# Fitting a minibinder to an aromatic patch on a GspE N-terminal domain

A tyrosine stood out from one helix of the target, offering both a flat ring to lie against and a hydroxyl group for hydrogen bonding. Other aromatic side chains lay around it, with charged ones nearby. The target was a bacterial type II secretion system protein GspE N-terminal domain-containing protein, and the sequence used may represent just one domain.

Target sequence: MDEFAFAFDGSSGTRDGQIARARKHGLDFVDLDSIRPLLAESIERWRLGETFLAEWPIVPIKLEGDVLHVGVADPLEDEAKRYLTFYFEVGKVVDVLVVEDALRNHLAERAKVA

Starting minibinder, 92 residues: SNLTPEEKRAVKKELQTLMKKLVATDIDVPEKNFSEEQLQAIKKEAQKLYRKMEREKEKAEDPQIKENISLVLLQIRFLLKAIDEKIAELRQ

Backbone model:
């Protein structure tokens, strides 16, 4: 029943919705509220201003080797990944889904500290 | 292009540095409070840089260098858009 799947699908505003979207797109889901120490490190490590975040609403979560994991409300297109790879001077960007409200709250906090 | 790997890395780093400078031109931060005159000046410098980067992209033979320049061009377009929106806000 497509309506049931649709009603559960696509909502970036809920945890369950994003978990379902992550599975559909082959992405990981990350609960931003569960990684606050990493988010505090992210703010210090990567300075991102409001104009940048308006175009690229992302949070850098973790750098493992040359792979940067970025939290997003929606999966990134290939061009966005190429831009971010270039900007962050890393070998690869991997997107992970997060809840939209949690991302928005973090980005607002990030802008005050930057 | 017959650039050595070292020369290609140096060009990439210069473009990344330029990208960082363009992103650091954040005209919406409250502390900066740009006037329309200042925004117009930034806009003209960004347009001048855009034309320079277009010429550099035309001259470049290496596909990766061309791609990196295209990413810089994209950022300049973002900056120009942000400037126009801010000027429109000021004029009300």
């Amino acid at each position: 029943m497509d309506e049931f799947a649709f009603a559960f699908d696509g909502s970036s505003g809920t945890r369950d919705g994003q978990i379902a979207r992550a599975r559909k797109h082959g992405l990981d889901f990350v609960d931003l509220d569960s990684i606050r120490p990493l988010l505090a490190e992210s703010i210090e490590r990567w300075r991102l201003g409001e104009t940048f975040l308006a175009e690229w609403p992302i949070v850098p979560i973790k750098l493992e080797g040359d792979v940067l994991h970025v939290g997003v409300a929606d999966p990134l297109e290939d061009e966005a990944k190429r831009y971010l790879t270039f900007y962050f001077e890393v070998g690869k960007v991997v997107d992970v889904l997060v809840v939209e409200d949690a991302l928005r709250n973090h980005l607002a906090e990030r802008a005050k500290v930057a | 292009s017959n650039l050595t790997p070292e020369e290609k890395r140096a060009v990439k780093k210069e473009l990344q540095t330029l990208m960082k400078k363009l992103v650091a031109t954040d005209i919406d931060v409250p502390e900066k409070n740009f006037s329309e005159e200042q925004l117009q000046a930034i806009k003209k410098e960004a347009q001048k840089l855009y034309r320079k980067m277009e010429r550099e992209k035309e001259k470049a033979e290496d596909p990766q260098i061309k791609e990196n320049i295209s990413l810089v061009l994209l950022q300049i377009r973002f900056l120009l858009k942000a400037i126009d929106e801010k000027i429109a806000e000021l004029r009300q």

Every structure and outcome here was computed, with predictions rather than assays deciding each comparison. A script chose the swaps, and each variant was built on the running best and compared with it. Below, target residues are labeled as such, and all other residues and positions belong to the binder.

At the start, binder helix 1 lay against target F52, Y83, F86, Y87 and E89, and hydrogen-bonded to target T51. Binder helix 3 met target E55, W56, R82, Y83 and F86.

## The two helices over the aromatic patch

The first variant combined L to E at position 15, V to N at position 23 and E to Y at position 67. L15 had grazed target F86, V23 had rested on target F52 and Y87, and E67 had formed a salt bridge with target R82. The predicted grip on the target was greatly loosened, and the starting design stayed. No reliable pose emerged. Making greasy positions polar and removing a charge pair were both plausible causes.

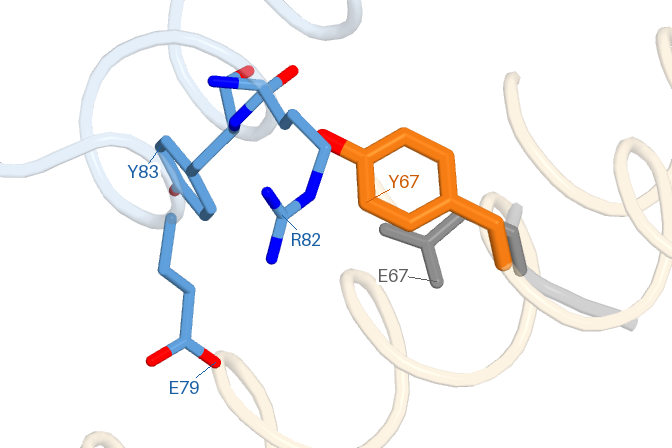
E to Y at position 67 on the earlier pose, with the old side chain gray, the new one orange, and target E79, R82 and Y83 blue. Here and below, any dashes link polar atoms that lie close in one sampled model; the text follows the consensus of the predictions, so the two can differ.

Next came Q to H at position 75, where the glutamine had hydrogen-bonded to target Y83. The change was predicted to help binding greatly, and it became the running best. H75 kept the hydrogen bond and also pressed against the tyrosine. Its polar ring probably suited a partner that offered both kinds of contact.

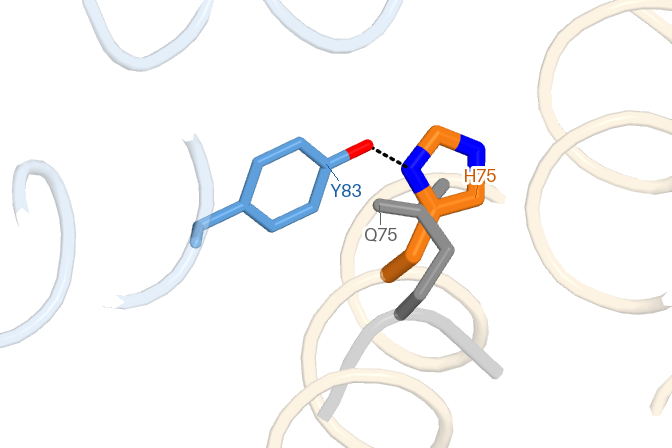
Q to H at position 75, beside target Y83.

M to V at position 19 was paired with F to R at position 78. M19 had spanned target Y83, F86 and Y87, while F78 had leaned on target E55 and W56. Computed binding strength was far lower than for the running best, and the binder could not be placed with confidence. Valine may have been too short to cover the rings, or arginine too polar for its surroundings.

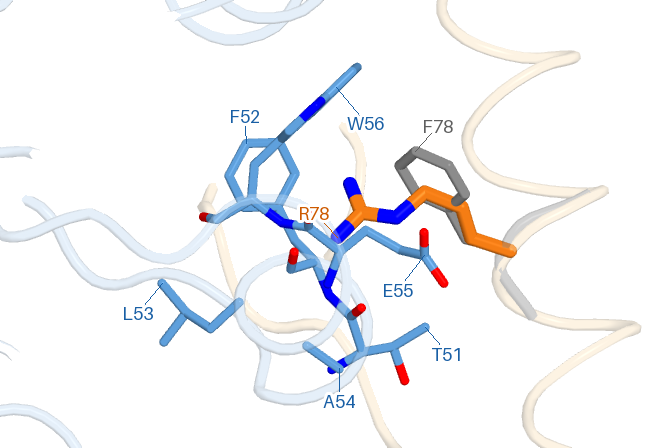
F to R at position 78 on the earlier pose, near target T51, F52, E55 and W56.

## The end of helix 1, the loop and helix 3

Another variant joined D to P at position 26 with N to F at position 68. D26 had nestled against target G49 and E50, hydrogen-bonding to the backbone of target E50 and T51 and to the threonine's side chain. N68 had touched target F86. When the pair was modeled, the complex was destabilized. P26 made no lasting contact, although F68 still met target F86, K12 joined it there, and L74 reached target Y83. Losing the aspartate's hydrogen bonds may have outweighed those additions.

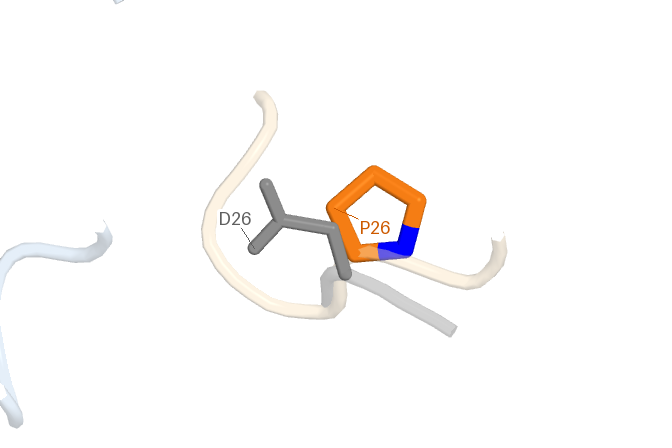
D to P at position 26, with the old binder laid onto the new pose.

P to L at position 30 and E to L at position 31 came with F to A at position 78. In the loop, P30 had lacked a steady partner and E31 had only brushed target A114, whereas F78 had covered target E55 and W56. This form was predicted to perform far worse than the running best and gave no trustworthy pose. Alanine may have left a hollow, though the altered loop could also have been responsible.

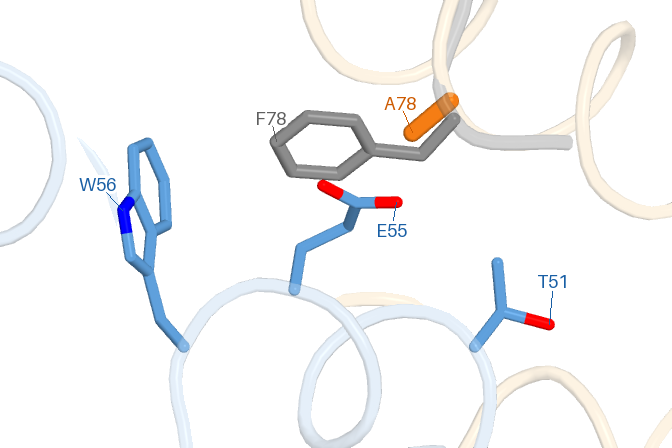
F to A at position 78 on the earlier pose, with target T51, E55 and W56.

The binder was then altered by I to K at position 27 and A to L at position 82. Both old residues had made only glancing contact with target T51. The modeled grip was much loosened, with no dependable pose. Such faint original contacts did not explain so large a loss.

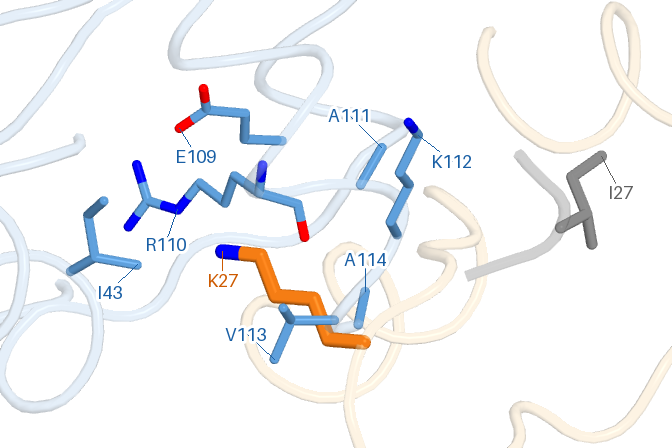
I to K at position 27 on the earlier pose, near target I43 and the stretch from target E109 to A114.

D to S at position 26 accompanied L to V at position 74. D26 had held its hydrogen bonds to target E50 and T51, and L74 had sat against target W56 and E79. The change was predicted to hurt binding badly, leaving the binder's placement uncertain. Both replacements were shorter, so either might have fallen short of its partners.

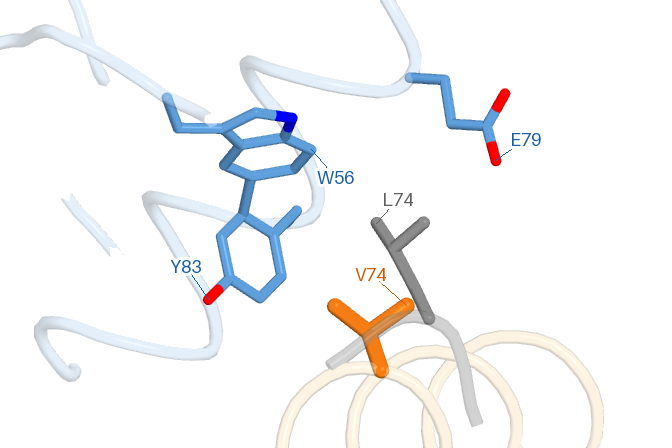
L to V at position 74, with target W56, E79 and Y83.

## Polar contacts and the surroundings of target F86

One variant carried Q to R at position 16, D to N at position 28 and K to H at position 81. Q16 had hydrogen-bonded to the backbone of target F86 and lain against that residue and target E89. D28 had touched target E50 and hydrogen-bonded to target T51, and K81 had formed a salt bridge with target E55. Expected binding strength fell far below that of the running best, and no convincing pose was found. Each swap altered charge at a polar contact, so any could have contributed.

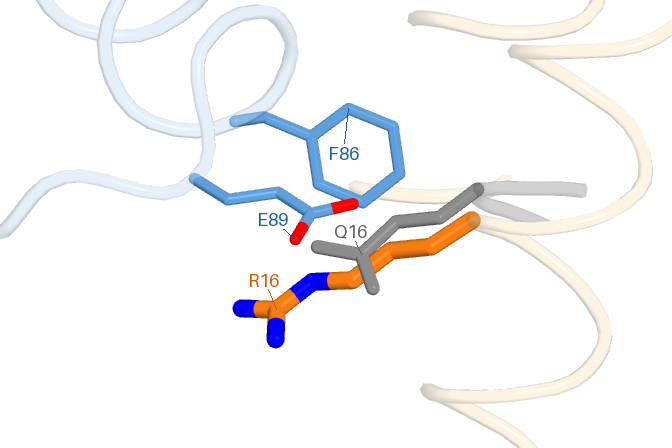
Q to R at position 16, beside target F86 and E89.

D to E at position 26, E to D at position 67 and N to R at position 68 followed. D26 had bonded to target E50 and T51, E67 had paired with target R82, and N68 had rested on target F86. In the model the complex was strongly destabilized, and its geometry was unresolved. The acidic swaps preserved charge but changed reach, which may have mattered, as might a new positive charge near target R82.

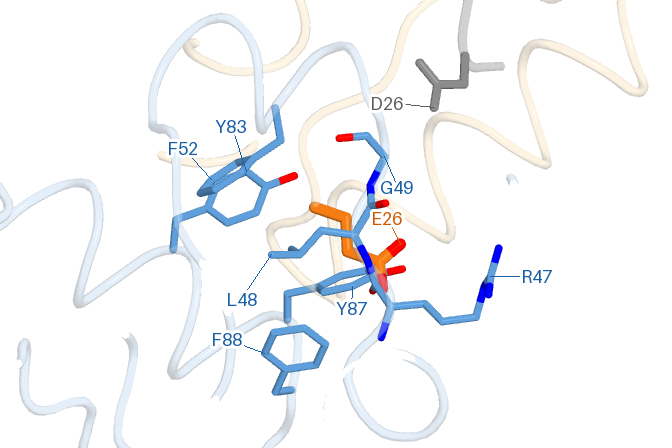
D to E at position 26 on the earlier pose, with target residues including R47, L48, G49 and F52.

E to H at position 31 was combined with N to Y at position 68. E31 had skimmed target A114, and N68 had contacted target F86. This form was predicted to perform better than the running best and replaced it. H31 hydrogen-bonded to target E50 and settled against target A114, while Y68 lay on target F86. Replacing an acid near a target glutamate may have helped, as may pairing two aromatic rings, but neither swap was tested alone.

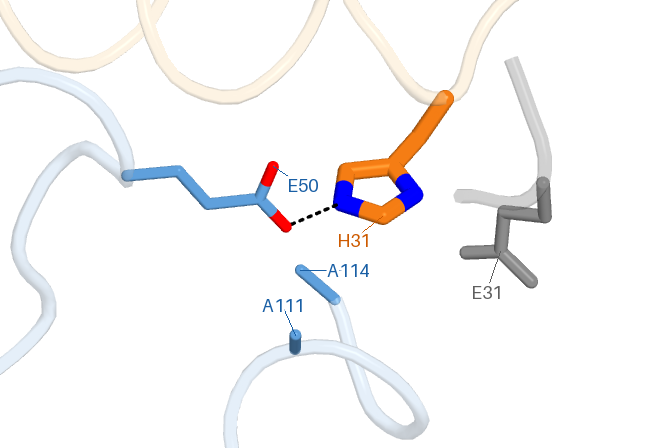
E to H at position 31, with the old binder laid onto the new pose beside target E50, A111 and A114.

The next swaps were L to I at position 71 and V to M at position 72. L71 had fitted among target R82, Y83 and F86, and V72 had just reached target F86. The computed grip was loosened. I71 kept the two rings but lost target R82, and M72 remained marginal. M19 also left target Y83, and K20 lost its packing and backbone hydrogen bond with target Y87. Isoleucine branches closer to the backbone than leucine, which perhaps disturbed the seating of both helices.

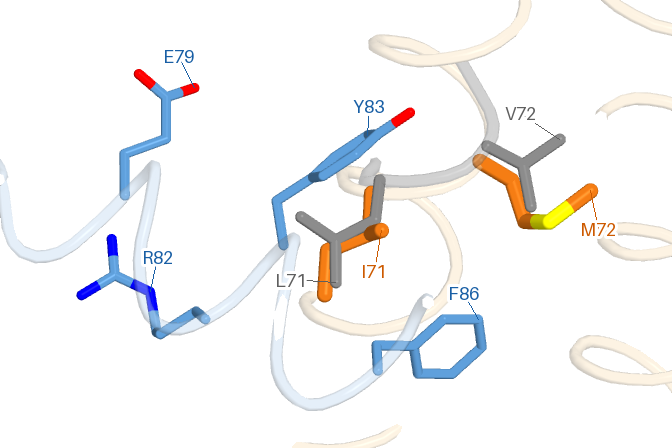
L to I at position 71 and V to M at position 72, with target E79, R82, Y83 and F86.

Helix 1 then received K to N at position 13, Q to E at position 16 and K to L at position 20. Both lysines had formed salt bridges with target E89, while Q16 and K20 had hydrogen-bonded to the backbone of target F86 and Y87, respectively. The change hurt predicted binding severely, and no credible pose remained. Removing two positive charges and adding a negative one probably made this face a poor match for target E89.

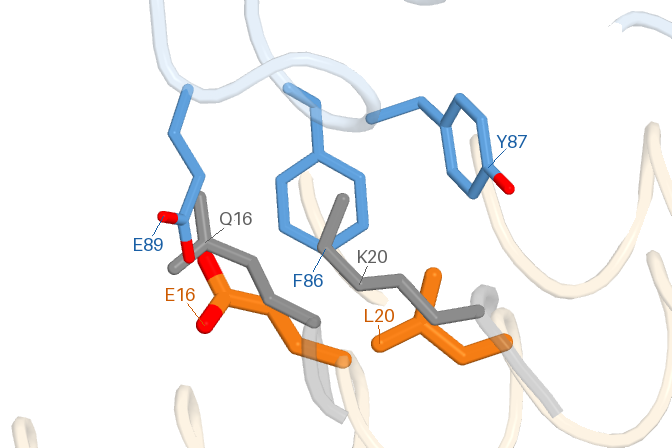
K to L at position 20 and Q to E at position 16, with target F86, Y87 and E89.

## Side chains facing target W56, Y83 and the R47 loop

K to R at position 12 and V to T at position 23 came with L to Y at position 74. K12 had grazed target F86, V23 had met target Y87, and L74 had touched target W56 and E79. Modeled binding strength was far lower than for the running best, and the binder shifted. R12 made only faint contacts, T23 stayed on target Y87, and Y74 lay against target W56 and Y83. V72 gained target F86, but M19 lost target Y83 and K20 lost target Y87. The tyrosine may have fitted poorly in the leucine's space.

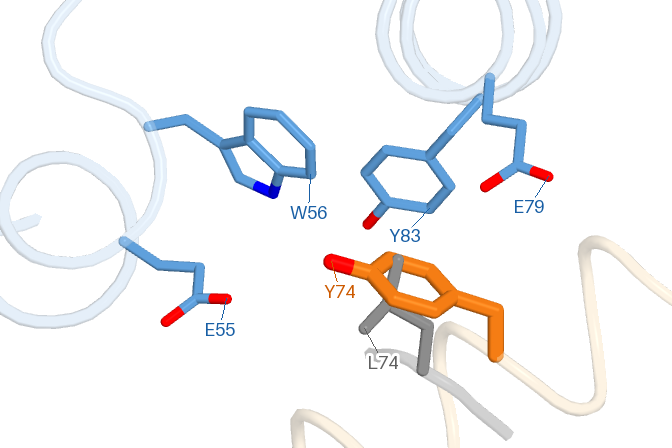
L to Y at position 74, with target E55, W56, E79 and Y83.

I to M at position 27 was tried alone. In the running best, I27 now lay against target R47 and L48. When the swap was modeled, the complex was greatly destabilized. M27 kept both partners, and elsewhere only the packing of K20 on target E89 disappeared. The contacts did not explain the size of the effect.

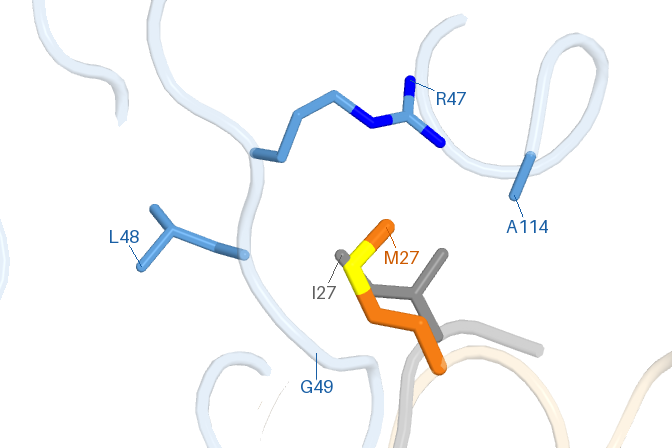
I to M at position 27, with target R47, L48, G49 and A114.

Helix 3 next took H to Q at position 75, F to L at position 78 and E to K at position 85. H75 had bonded to and leaned on target Y83, F78 had spread across target T51, F52, E55, W56 and Y83, and E85 had brushed target T51. This form was predicted to outperform the running best, and all three swaps were carried forward.

The restored Q75 now both hydrogen-bonded to and lay against target Y83, as histidine had, suggesting that the double contact mattered more than which residue supplied it. L78 rested on target T51 and F52, with a backbone hydrogen bond to the threonine, while K85 found no steady partner. E67 added packing against target R82, and K13 lost its salt bridge to target E89. The smaller leucine may have let the helix seat more snugly, though its contribution was not isolated.

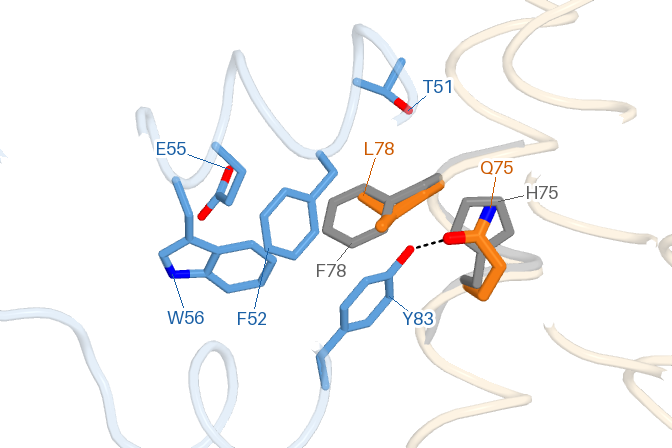
F to L at position 78 and H to Q at position 75, with target T51, F52, E55, W56 and Y83.

This design was altered by Y to R at position 68 and Q to E at position 75. Y68 had lain on target F86, and Q75 had made its double contact with target Y83. The predicted grip was sharply loosened, and no pose could be trusted. Both swaps put charges against the aromatic patch, where shedding water was probably costly.

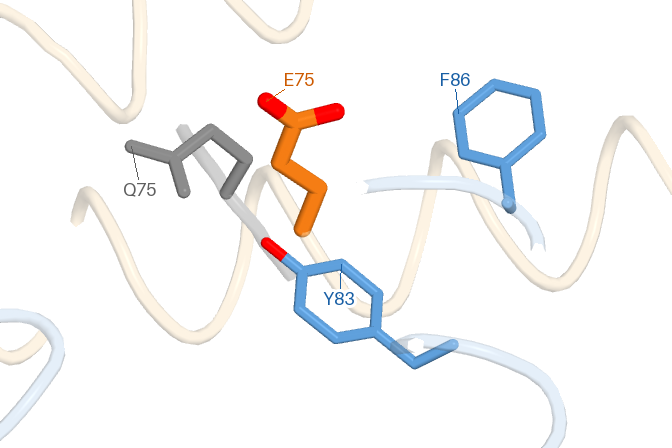
Q to E at position 75, beside target Y83 and F86.

L to N at position 74 replaced a side chain that by then touched target W56, E79 and Y83. The swap was computed to hurt binding greatly. N74 scarcely reached target Y83. Although R77 gained a salt bridge with target E55, E67 and L71 lost their packing against target R82, as did Q75 against target Y83. Asparagine is close to leucine in size, so the loss suggested a need for nonpolar surface as well as shape.

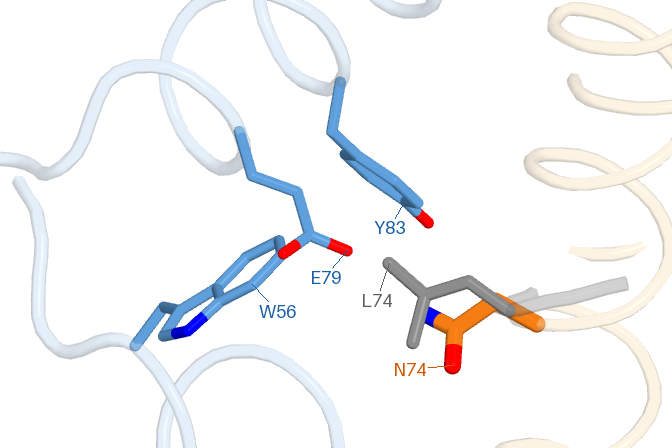
L to N at position 74, with target W56, E79 and Y83.

L to V at position 78 changed the residue that had rested on target T51 and F52. Predicted binding strength was far lower than for the running best. V78 touched only target T51, without the backbone hydrogen bond. K13 regained its salt bridge with target E89, while E67 stopped packing against target R82. Valine was probably too short to reach target F52, and it also suits helices less well than leucine.

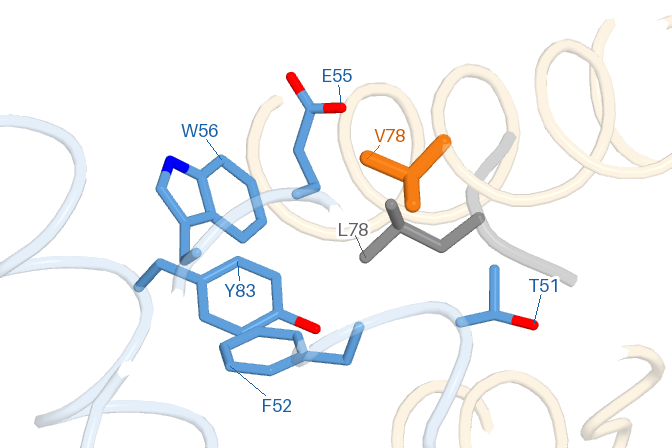
L to V at position 78, with target T51, F52, E55, W56 and Y83.

L to P at position 15 and V to G at position 23 were joined by L to F at position 74. L15 had skimmed target F86, V23 had touched target Y87, and L74 had met target W56, E79 and Y83. In the prediction, this form performed far worse than the running best. The binder moved, P15 and G23 held no contacts, and F74 kept only target W56 and Y83. D28 picked up target G49 and the backbone of target E50 and T51, but Q16 lost target E89 and M19 lost target Y83 and F86. Proline and glycine may have unsettled helix 1, and the larger ring may have fitted poorly.

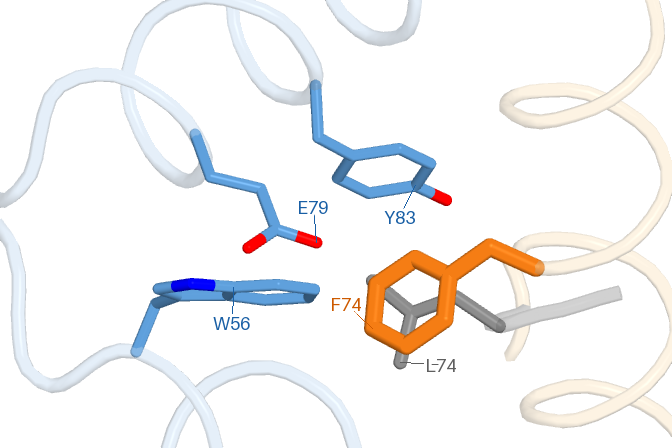
L to F at position 74, with target W56, E79 and Y83.

## The interface as a whole

The overall best was the variant that introduced L78, and its predicted binding was far better than that of the start. It carried H31, Y68, L78 and K85, with position 75 back at glutamine, and its interface was modeled with confidence.

Final sequence: SNLTPEEKRAVKKELQTLMKKLVATDIDVPHKNFSEEQLQAIKKEAQKLYRKMEREKEKAEDPQIKEYISLVLLQIRLLLKAIDKKIAELRQ

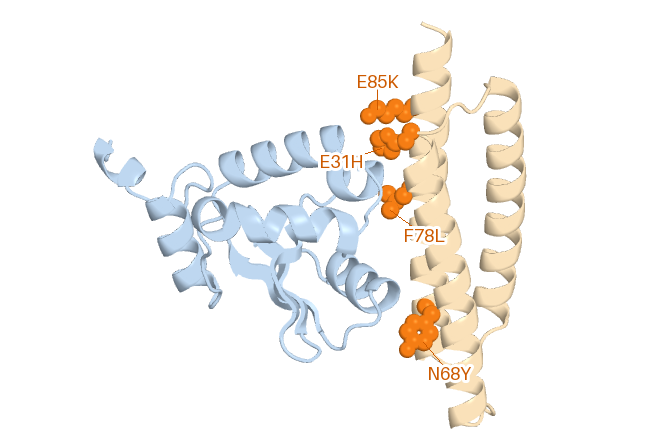
The final complex, with the target pale blue, the binder pale orange and the side chains that differ from the start as orange spheres.

The predictions favored a binder that covered the target's aromatic patch with well-fitted nonpolar side chains: M19 and L71 over target Y83 and F86, V23 on target Y87, L74 against target W56 and Y83, and L78 on target T51 and F52. Single swaps gave the clearest evidence, favoring leucine over asparagine at position 74, leucine over valine at position 78, and isoleucine over methionine at position 27, beside target R47 and L48. Position 75 did best with a neutral side chain that both hydrogen-bonded to target Y83 and lay against it.

Around that core, the favored design placed Q16 at the backbone of target F86, Y68 against the same residue, K20 opposite target E89, E67 opposite target R82 and H31 beside target E50. The salt bridge from K13 appeared dispensable. The predictions disfavored new charges on the aromatic patch, acid in place of positive charge near target E89, valine or alanine in place of longer core residues, aromatic rings at position 74, and proline or glycine in helix 1. Most of those cautions came from combined swaps, so they were less certain for any one position.